Scientist: The target is the Transglycosylase SLT domain-containing protein from Hyphomicrobiales, and the binder is a nanobody. Each chain is numbered sequentially from its first residue.
Target sequence: MVARHAAAHGVPFSLADAVVRIESRYNPRAANAGNYGLMQIRHQTARGMGYTGPAGGLLDPETNARYAMKYLALAYRAAGGDTCRTIMKYQSGHMATRMSGANRAYCAKVRTITARN
Starting nanobody: QVQLVETGGGLVQPGGSLRLSCAASGFTFSKRDMGWARQVPGKGLEWVSYIKTDGTAYYQDSVKGRFTISRDNAKSTVYLQMNSLKPEDTAVYYCATEEPTERPGYVDTSWGQGTQVTVSS

Folding the sequences together gives this model.
């Protein structure tokens, strides 16, 4: 399902796969301080992407991937397809312009995962 | 608590102009970056422009030179001046702001209800 939603939104599967591995290790029931499911999306972020259900519904892997991938795709398009700029905007918002230490660390993990392919 | 209310949409002919306004409340406006996104028929949601707290503005390539974002911190209002409008600018325009979460390196985006802009003869 991750591949289907990545394709539907024009996100490379390798990027989507890396994000899911980093966020939840593919555990759809992961929940951490208001971050839910496969892609650890926040309820407010999902609502901004069109989700109308309760926060707990984001533990459903299909629902989570649908709305979280839409958010990742928004970051990907805003970043012009650049991997690290995508991660910067995914973690720190669309209006972020400078990589933080957390953004650099996350992007390094993404590059490590995608290099194995 | 965060409320964003967009106004200024409407029907306009190609080449025309519109000015969108977004009145903000429920947060310290001067400490928040503000932006505009649009839901384009057939293309989905895309970012249009944003303005940082220091006044620095950013634009997607397709609107550069035609659109100008500005902010008035005294009125807690962000504006989007849209000139030389084209049919492809037809969309619902949303005002947005980002707030940090408890998790470092993550933010939530708050959205307004949107205002329709239609560019047609």
């Amino acid at each position: 399902m991750v591949a289907r939603h990545a394709a539907a939104h024009g996100v490379p599967f390798s990027l989507a796969d890396a994000v899911v591995r980093i966020e939840s290790r593919y555990n759809p029931r992961a929940a951490n301080a208001g971050n839910y499911g496969l892609m650890q999306i926040r309820h407010q972020t999902a609502r901004g992407m069109g989700y109308t259900g309760p926060a707990g519904g984001l533990l459903d892997p299909e629902t989570n991937a649908r709305y979280a991938m839409k958010y990742l795709a928004l970051a990907y398009r805003a970043a012009g397809g650049d991997t690290c700029r995508t991660i910067m905007k995914y973690q720190s918002g669309h209006m972020a312009t400078r990589m933080s230490g957390a953004n650099r660390a996350y992007c390094a993990k993404v590059r490590t995962i995608t290099a194995r392919n | 608590q965060v409320q964003l209310v967009e106004t200024g949409g409407g029907l306009v002919q190609p080449g025309g102009s519109l000015r969108l306004s977004c009145a903000a409340s429920g947060f310290t406006f001067s400490k928040r970056d503000m932006g505009w996104a649009r839901q384009v028929p057939g293309k989905g949601l895309e970012w249009v422009s944003y303005i940082k707290t220091d006044g620095t503005a950013y634009y997607q390539d397709s609107v550069k030179g035609r659109f100008t974002i500005s902010r008035d911190n005294a009125k807690s209002t962000v504006y989007l001046q849209m000139n030389s409008l084209k049919p492809e600018d037809t969309a619902v325009y949303y005002c947005a702001t980002e707030e940090p979460t408890e998790r470092p390196g993550y933010v939530d985006t708050s959205w307004g209800q949107g205002t329709q802009v239609t560019v047609s003869s």
The structures here are computed models, and every change in binding is a prediction, not a measurement. The first design carries Tyr58Asn + Thr101Trp, one substitution in CDR2 and one in CDR3. How does it compare with the starting design?

Colleague: It is predicted to weaken binding, so the starting design remains the incumbent. There, the binder's Tyr58 packs against the target's Thr97, and its Thr101 against the target's Arg42. The model places neither replacement with confidence, so the new contacts can't be read. Asn58 gives up an aromatic ring and Trp101 adds a lot of bulk. Either could plausibly hurt, and nothing here separates them.

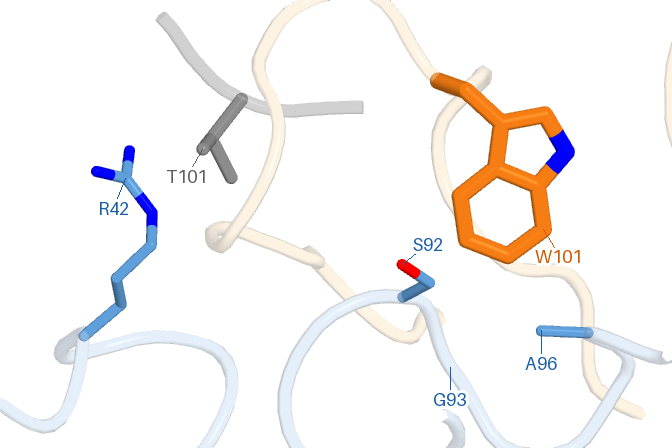
Thr101Trp laid onto the earlier design's pose, with the old side chain in gray, the new one in orange and target residues Arg42, Ser92, Gly93 and Ala96 in blue. The close-ups each come from a single predicted structure, whose polar contacts are dashed; the text counts only contacts that most of the models share.

Scientist: Next, Asp33Tyr in CDR1, which swaps a small acid for a large aromatic. What happens?

Colleague: The modelled interaction gets weaker, and the incumbent is unchanged. Asp33 sits against Met95, in a loop of the target. Tyr33 has no reliable placement, so its own contacts are unknown. The substitution removes a negative charge and adds bulk, and my inference is that one or both are unwelcome here.

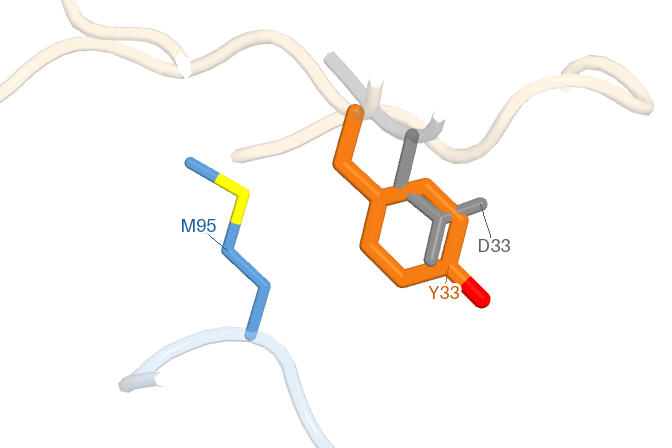
Asp33Tyr beside target residue Met95.

Scientist: And Tyr50Arg, in CDR2?

Colleague: This design is also predicted to bind more weakly, and it is set aside. Tyr50 lies across target residues His94, Met95 and Thr97. The pose of Arg50 is uncertain. A likely reason is that a charged side chain suits the nonpolar surface of Met95 less well than a tyrosine ring does.

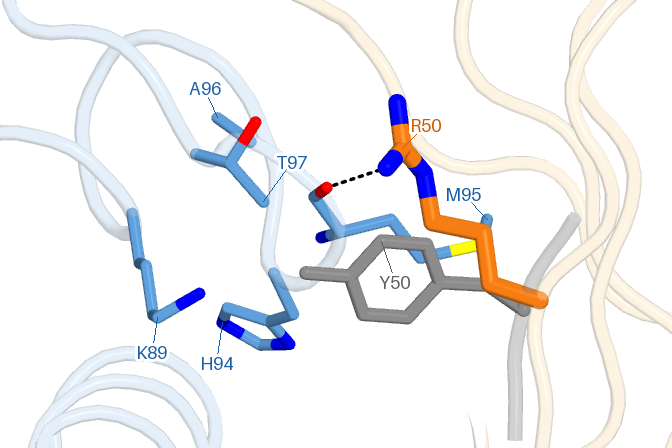
Tyr50Arg near target residues Lys89, His94, Met95, Ala96 and Thr97.

Scientist: What about Gly105Asp + Asp108Asn, both in CDR3?

Colleague: Binding is predicted to weaken by a large margin, so the starting design still stands. Gly105 makes only slight contact with the target's Gln91 and Ser92, while Asp108 packs on Arg42 and Gln44 and forms a salt bridge with Arg42. Neither new residue is placed confidently. One substitution adds a charged side chain where there was none, and the other removes a charge. The drop can't be assigned to either.

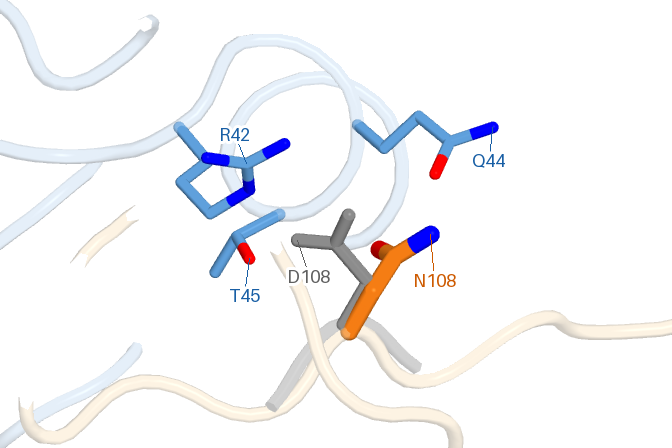
Asp108Asn laid onto the earlier design's pose, near target residues Arg42, Gln44 and Thr45.

Scientist: Asp33Arg + Val107Ala returns to position 33 and adds a trimmed side chain in CDR3. Where does it land?

Colleague: The modelled interaction is weaker again, with no change of incumbent. Asp33 loses its place against Met95. Val107 had packed on the target's Ser92 and paired backbone to backbone with Gln91. The new pose is not trustworthy at either site. Reversing the charge at 33 may be harmful, but the smaller Ala107 could share the blame.

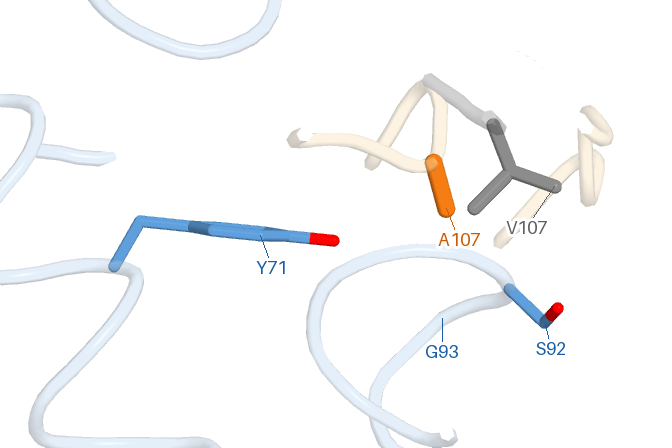
Val107Ala near target residues Tyr71, Ser92 and Gly93.

Scientist: Now Asp108Pro alone. It swaps an acid for a rigid, uncharged residue.

Colleague: It is predicted to strengthen binding, and Pro108 is carried forward in a new incumbent. The contacts don't obviously explain the gain. The salt bridge from Asp108 to the target's Arg42 disappears, as does the one from the binder's Arg103 to the target's Glu23. Pro108 keeps packing on Gln44, and Tyr106 now reaches Thr45. Proline's stiffness may steady the loop, though that is an inference.

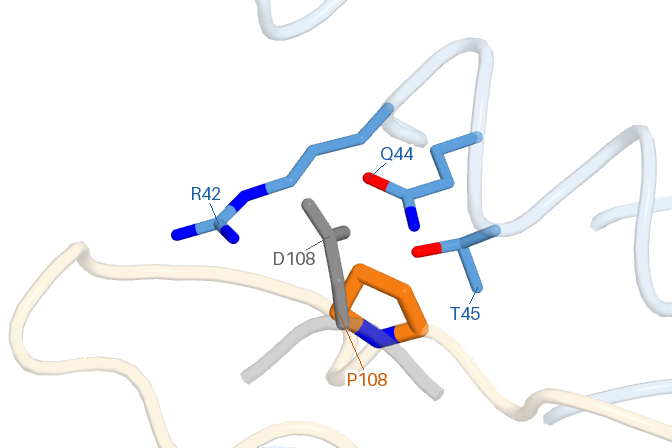
Asp108Pro near target residues Arg42, Gln44 and Thr45.

Scientist: On that background, what does Met34Ile + Lys52Tyr do?

Colleague: The modelled interaction gets much weaker, so the Pro108 design stays. Met34, in CDR1, only grazes the target's Met95. Lys52, in CDR2, hydrogen-bonds to the backbone of that same methionine. Neither replacement has a dependable pose. Losing the lysine's bond is a reasonable suspect, but the pair was tested together.

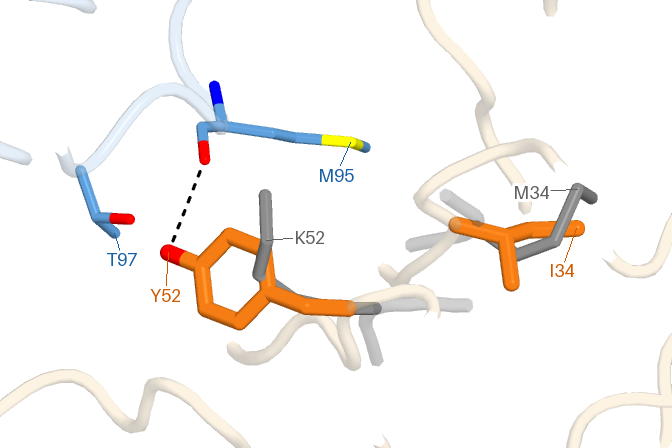
Lys52Tyr and Met34Ile near target residues Met95 and Thr97.

Scientist: Thr101Val + Tyr106Asn changes two CDR3 residues, one becoming less polar and the other smaller. What is the result?

Colleague: Binding is predicted to strengthen by a large margin, and both substitutions join Pro108 in the incumbent. Thr101 had a hydrogen bond to Arg42, whereas Val101 packs on that residue instead. Tyr106 had spread over many target residues, including Met39, Ala68 and Tyr90. Asn106 touches fewer, but its side chain hydrogen-bonds to Thr45 and to the backbones of Gln40 and Arg42. A compact polar group may suit this pocket better than a large ring. The two effects are not separated.

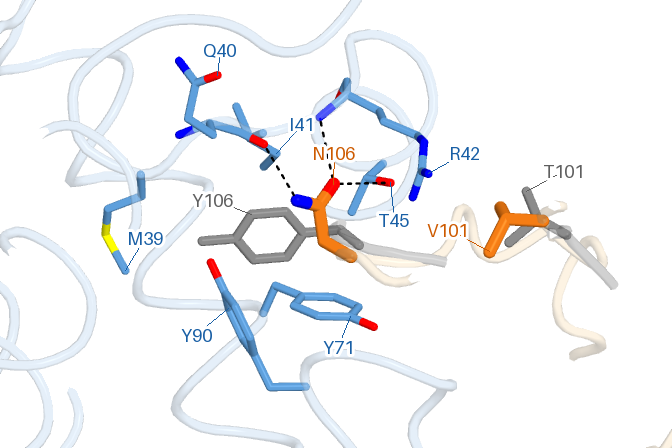
Tyr106Asn and Thr101Val near target residues Met39, Gln40, Ile41, Arg42, Thr45, Tyr71 and Tyr90.

Scientist: Glu98Asp, in CDR3, keeps the charge and shortens the side chain. Does that matter?

Colleague: Yes, it is predicted to weaken binding, and Glu98 stays. Glu98 packs on Gly93, His94 and Met95 and hydrogen-bonds to His94 and to the backbones of His94 and Met95. Asp98 keeps only the packing on Gly93 and the bond to the backbone of His94. The shorter side chain probably can't cover the same ground.

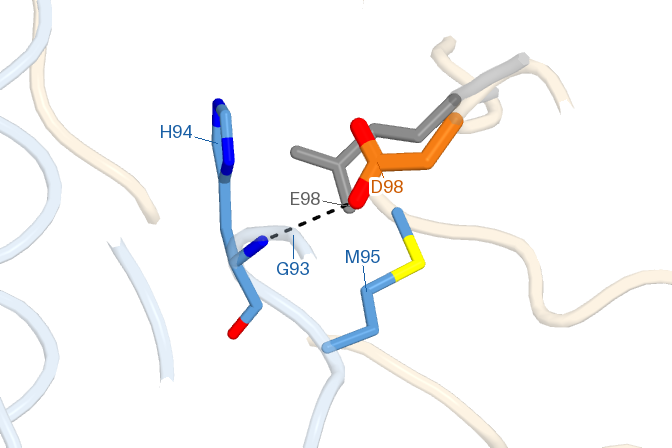
Glu98Asp near target residues Gly93, His94 and Met95.

Scientist: And Val107Gln?

Colleague: The modelled interaction weakens, leaving the incumbent in place. The listed contacts don't say why. Before and after, residue 107 packs on Ser92 and Gly93, and its backbone hydrogen-bonds to Tyr71. Perhaps a longer, polar side chain is simply less comfortable there than valine.

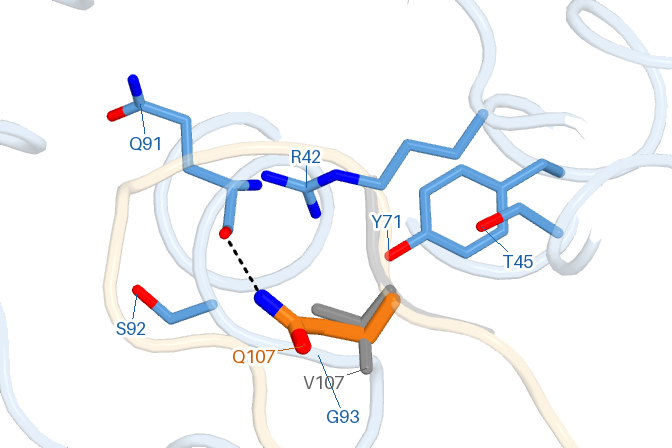
Val107Gln near target residues Arg42, Thr45, Tyr71, Gln91, Ser92 and Gly93.

Scientist: Pro108Asp puts the original acid back, now beside Val101 and Asn106. How does it fare?

Colleague: Much weaker binding is predicted, so Pro108 is kept. Asp108 does regain a salt bridge with Arg42, yet packing on Thr45 is lost. Nearby, Pro104 lets go of Gln91 and Ala102, and Gly105 loses its backbone pairing with Gln91. The recovered charge pair apparently doesn't make up for a disturbed loop.

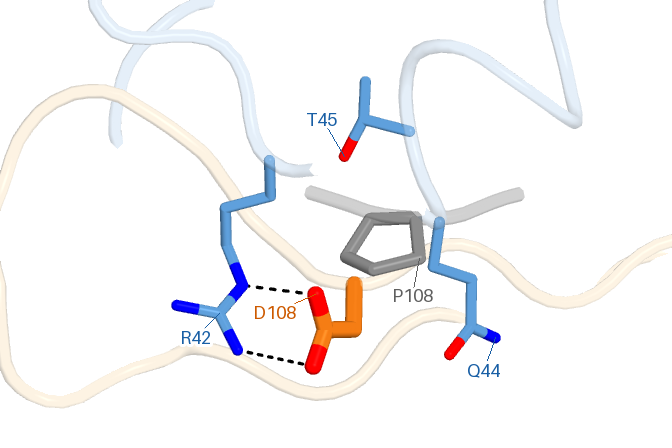
Pro108Asp near target residues Arg42, Gln44 and Thr45.

Scientist: Then Glu98Arg + Asn106Ser, still in CDR3?

Colleague: The modelled interaction becomes far weaker, and the design is dropped. Glu98 and Asn106 both hold several hydrogen bonds to the target, and neither replacement is placed with confidence. Arg98 reverses a charge and Ser106 is a shorter polar residue. Both may cost something, in unknown shares.

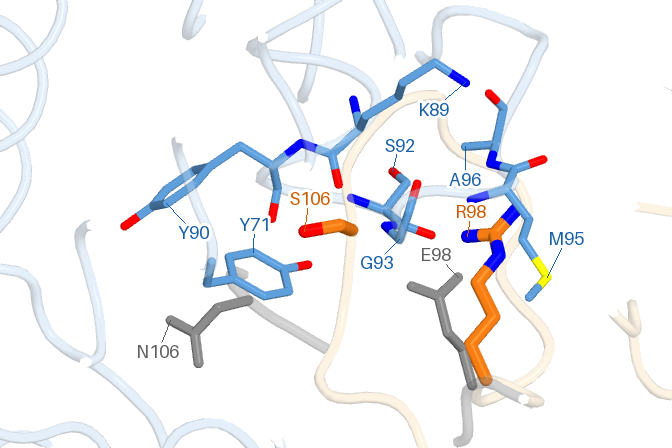
Asn106Ser and Glu98Arg laid onto the earlier design's pose, near target residues Tyr71, Lys89, Tyr90, Ser92, Gly93, Met95 and Ala96.

Scientist: Val101Thr + Val107Ala makes one valine polar and the other smaller. What do the predictions say?

Colleague: They say binding weakens greatly, so both valines remain. Thr101 barely contacts Arg42, where Val101 had packed. Ala107 gives up packing on Ser92 and Gly93, although its backbone gains a hydrogen bond to Thr45. Reduced nonpolar contact is the likely theme, with the two contributions unresolved.

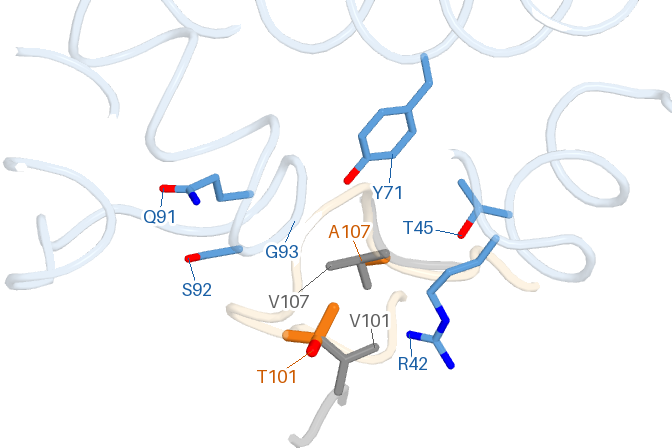
Val107Ala and Val101Thr near target residues Arg42, Thr45, Tyr71, Gln91, Ser92 and Gly93.

Scientist: What follows from Arg103Met + Pro108Ala?

Colleague: Essentially no change in predicted binding, and the incumbent is retained. Arg103 hydrogen-bonds to Asn35 and the backbone of Ala33, but it also sits close to the like-charged Arg42. Met103 makes only faint contact with Gln91. Ala108 keeps Gln44, and trades packing on Thr45 for a backbone hydrogen bond. Relief from the like charges might offset the lost bonds.

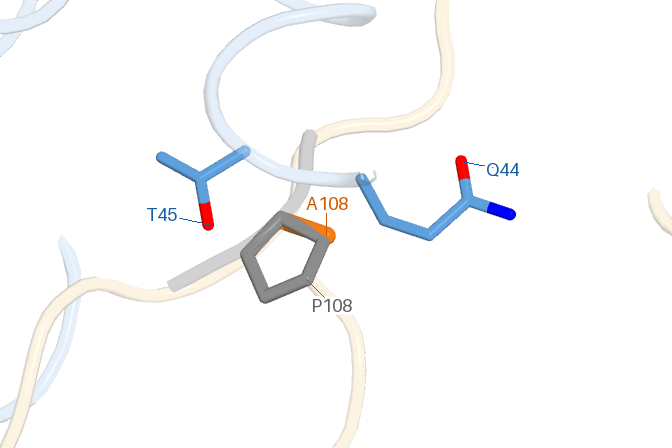
Pro108Ala near target residues Gln44 and Thr45.

Scientist: Met34Ser + Tyr50Ile alters CDR1 and CDR2 together. Which way does it go?

Colleague: The modelled interaction gets stronger, and both substitutions are carried forward. The contacts don't account for it. Ser34 grazes Met95 just as Met34 did. Ile50 still packs on Met95 but loses Thr97 and the tyrosine's hydrogen bond to Lys89. A nonpolar side chain does suit Met95, but the credit can't be divided.

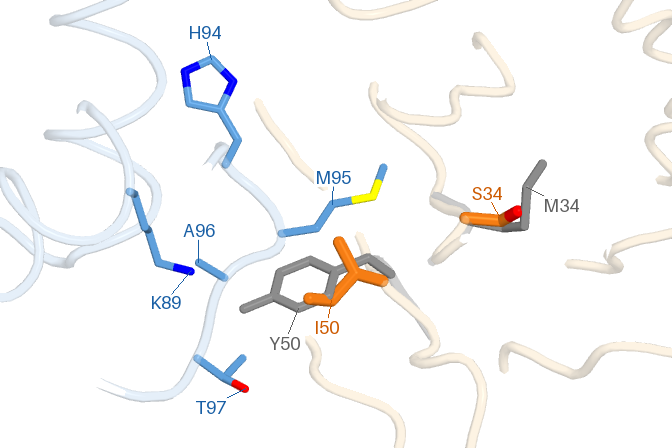
Tyr50Ile and Met34Ser near target residues Lys89, His94, Met95, Ala96 and Thr97.

Scientist: Pro108Ala now comes by itself, with Arg103 intact. What happens?

Colleague: It is predicted to weaken binding, so Pro108 stays. Ala108 again holds Gln44 and swaps packing on Thr45 for a backbone hydrogen bond. Val101 shifts from Arg42 to Ser92, and Arg103 loses its backbone bond to Arg42. Alanine is smaller and more flexible than proline, which may loosen this stretch.

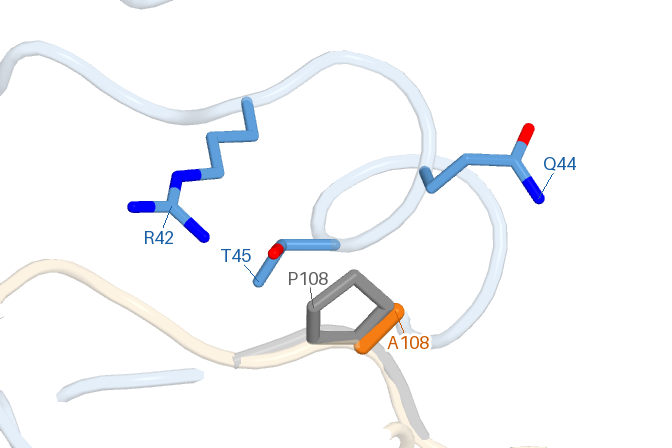
Pro108Ala near target residues Arg42, Gln44 and Thr45.

Scientist: And Asp33Asn, which is nearly the same size but uncharged?

Colleague: Binding is predicted to weaken, and Asp33 is kept. Asn33 still packs on Met95, so that contact isn't the difference. Lys52, however, moves its hydrogen bond from the backbone of Met95 to Thr97. The missing negative charge is the likeliest cause.

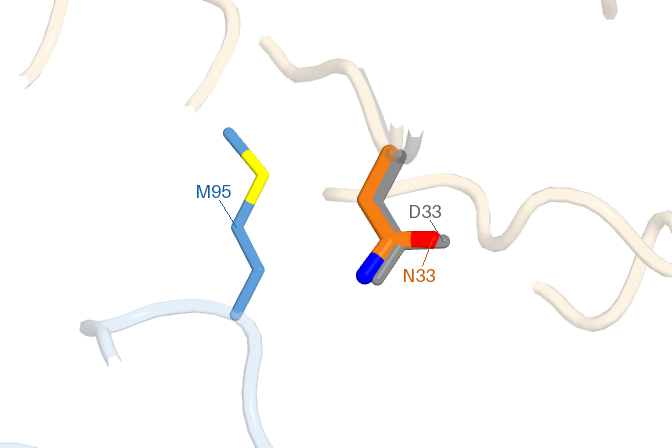
Asp33Asn beside target residue Met95.

Scientist: So which design finishes as the best?

Colleague: The one with Met34Ser + Tyr50Ile + Thr101Val + Tyr106Asn + Asp108Pro, whose binding is predicted to be far stronger than the starting design's.
Final nanobody: QVQLVETGGGLVQPGGSLRLSCAASGFTFSKRDSGWARQVPGKGLEWVSIIKTDGTAYYQDSVKGRFTISRDNAKSTVYLQMNSLKPEDTAVYYCATEEPVERPGNVPTSWGQGTQVTVSS

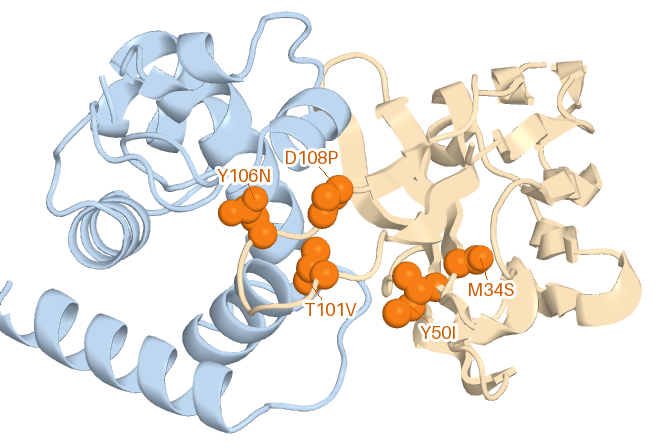
The whole final complex, with the target in pale blue, the binder in pale orange and the side chains that differ from the start as orange spheres.

Scientist: What does this target want from a binder, then?

Colleague: Around the target's Met95, the predictions favor an acid at 33, since Tyr, Asn and, in a pair, Arg all do worse. They favor the full length of glutamate at 98, and a nonpolar residue rather than arginine at 50, though Ile50 was tested only alongside Ser34. Lys52 and Tyr58 look worth keeping, but each was changed only in a pair.

Along Arg42 to Thr45, proline is preferred at 108: Asp and Ala are both weaker there as single substitutions. Asn106 offers compact polarity, and Val101 nonpolar packing on Arg42; those two arrived together, so their shares are unknown. Val107 beats Gln, and probably Ala, beside Ser92 and Gly93. Arg103 may be replaceable, on the evidence of one paired design.

What to avoid is lost or reversed charge at 33, a shortened acid at 98, and restoring the salt bridge to Arg42 at proline's expense. A new contact is no guarantee of stronger predicted binding.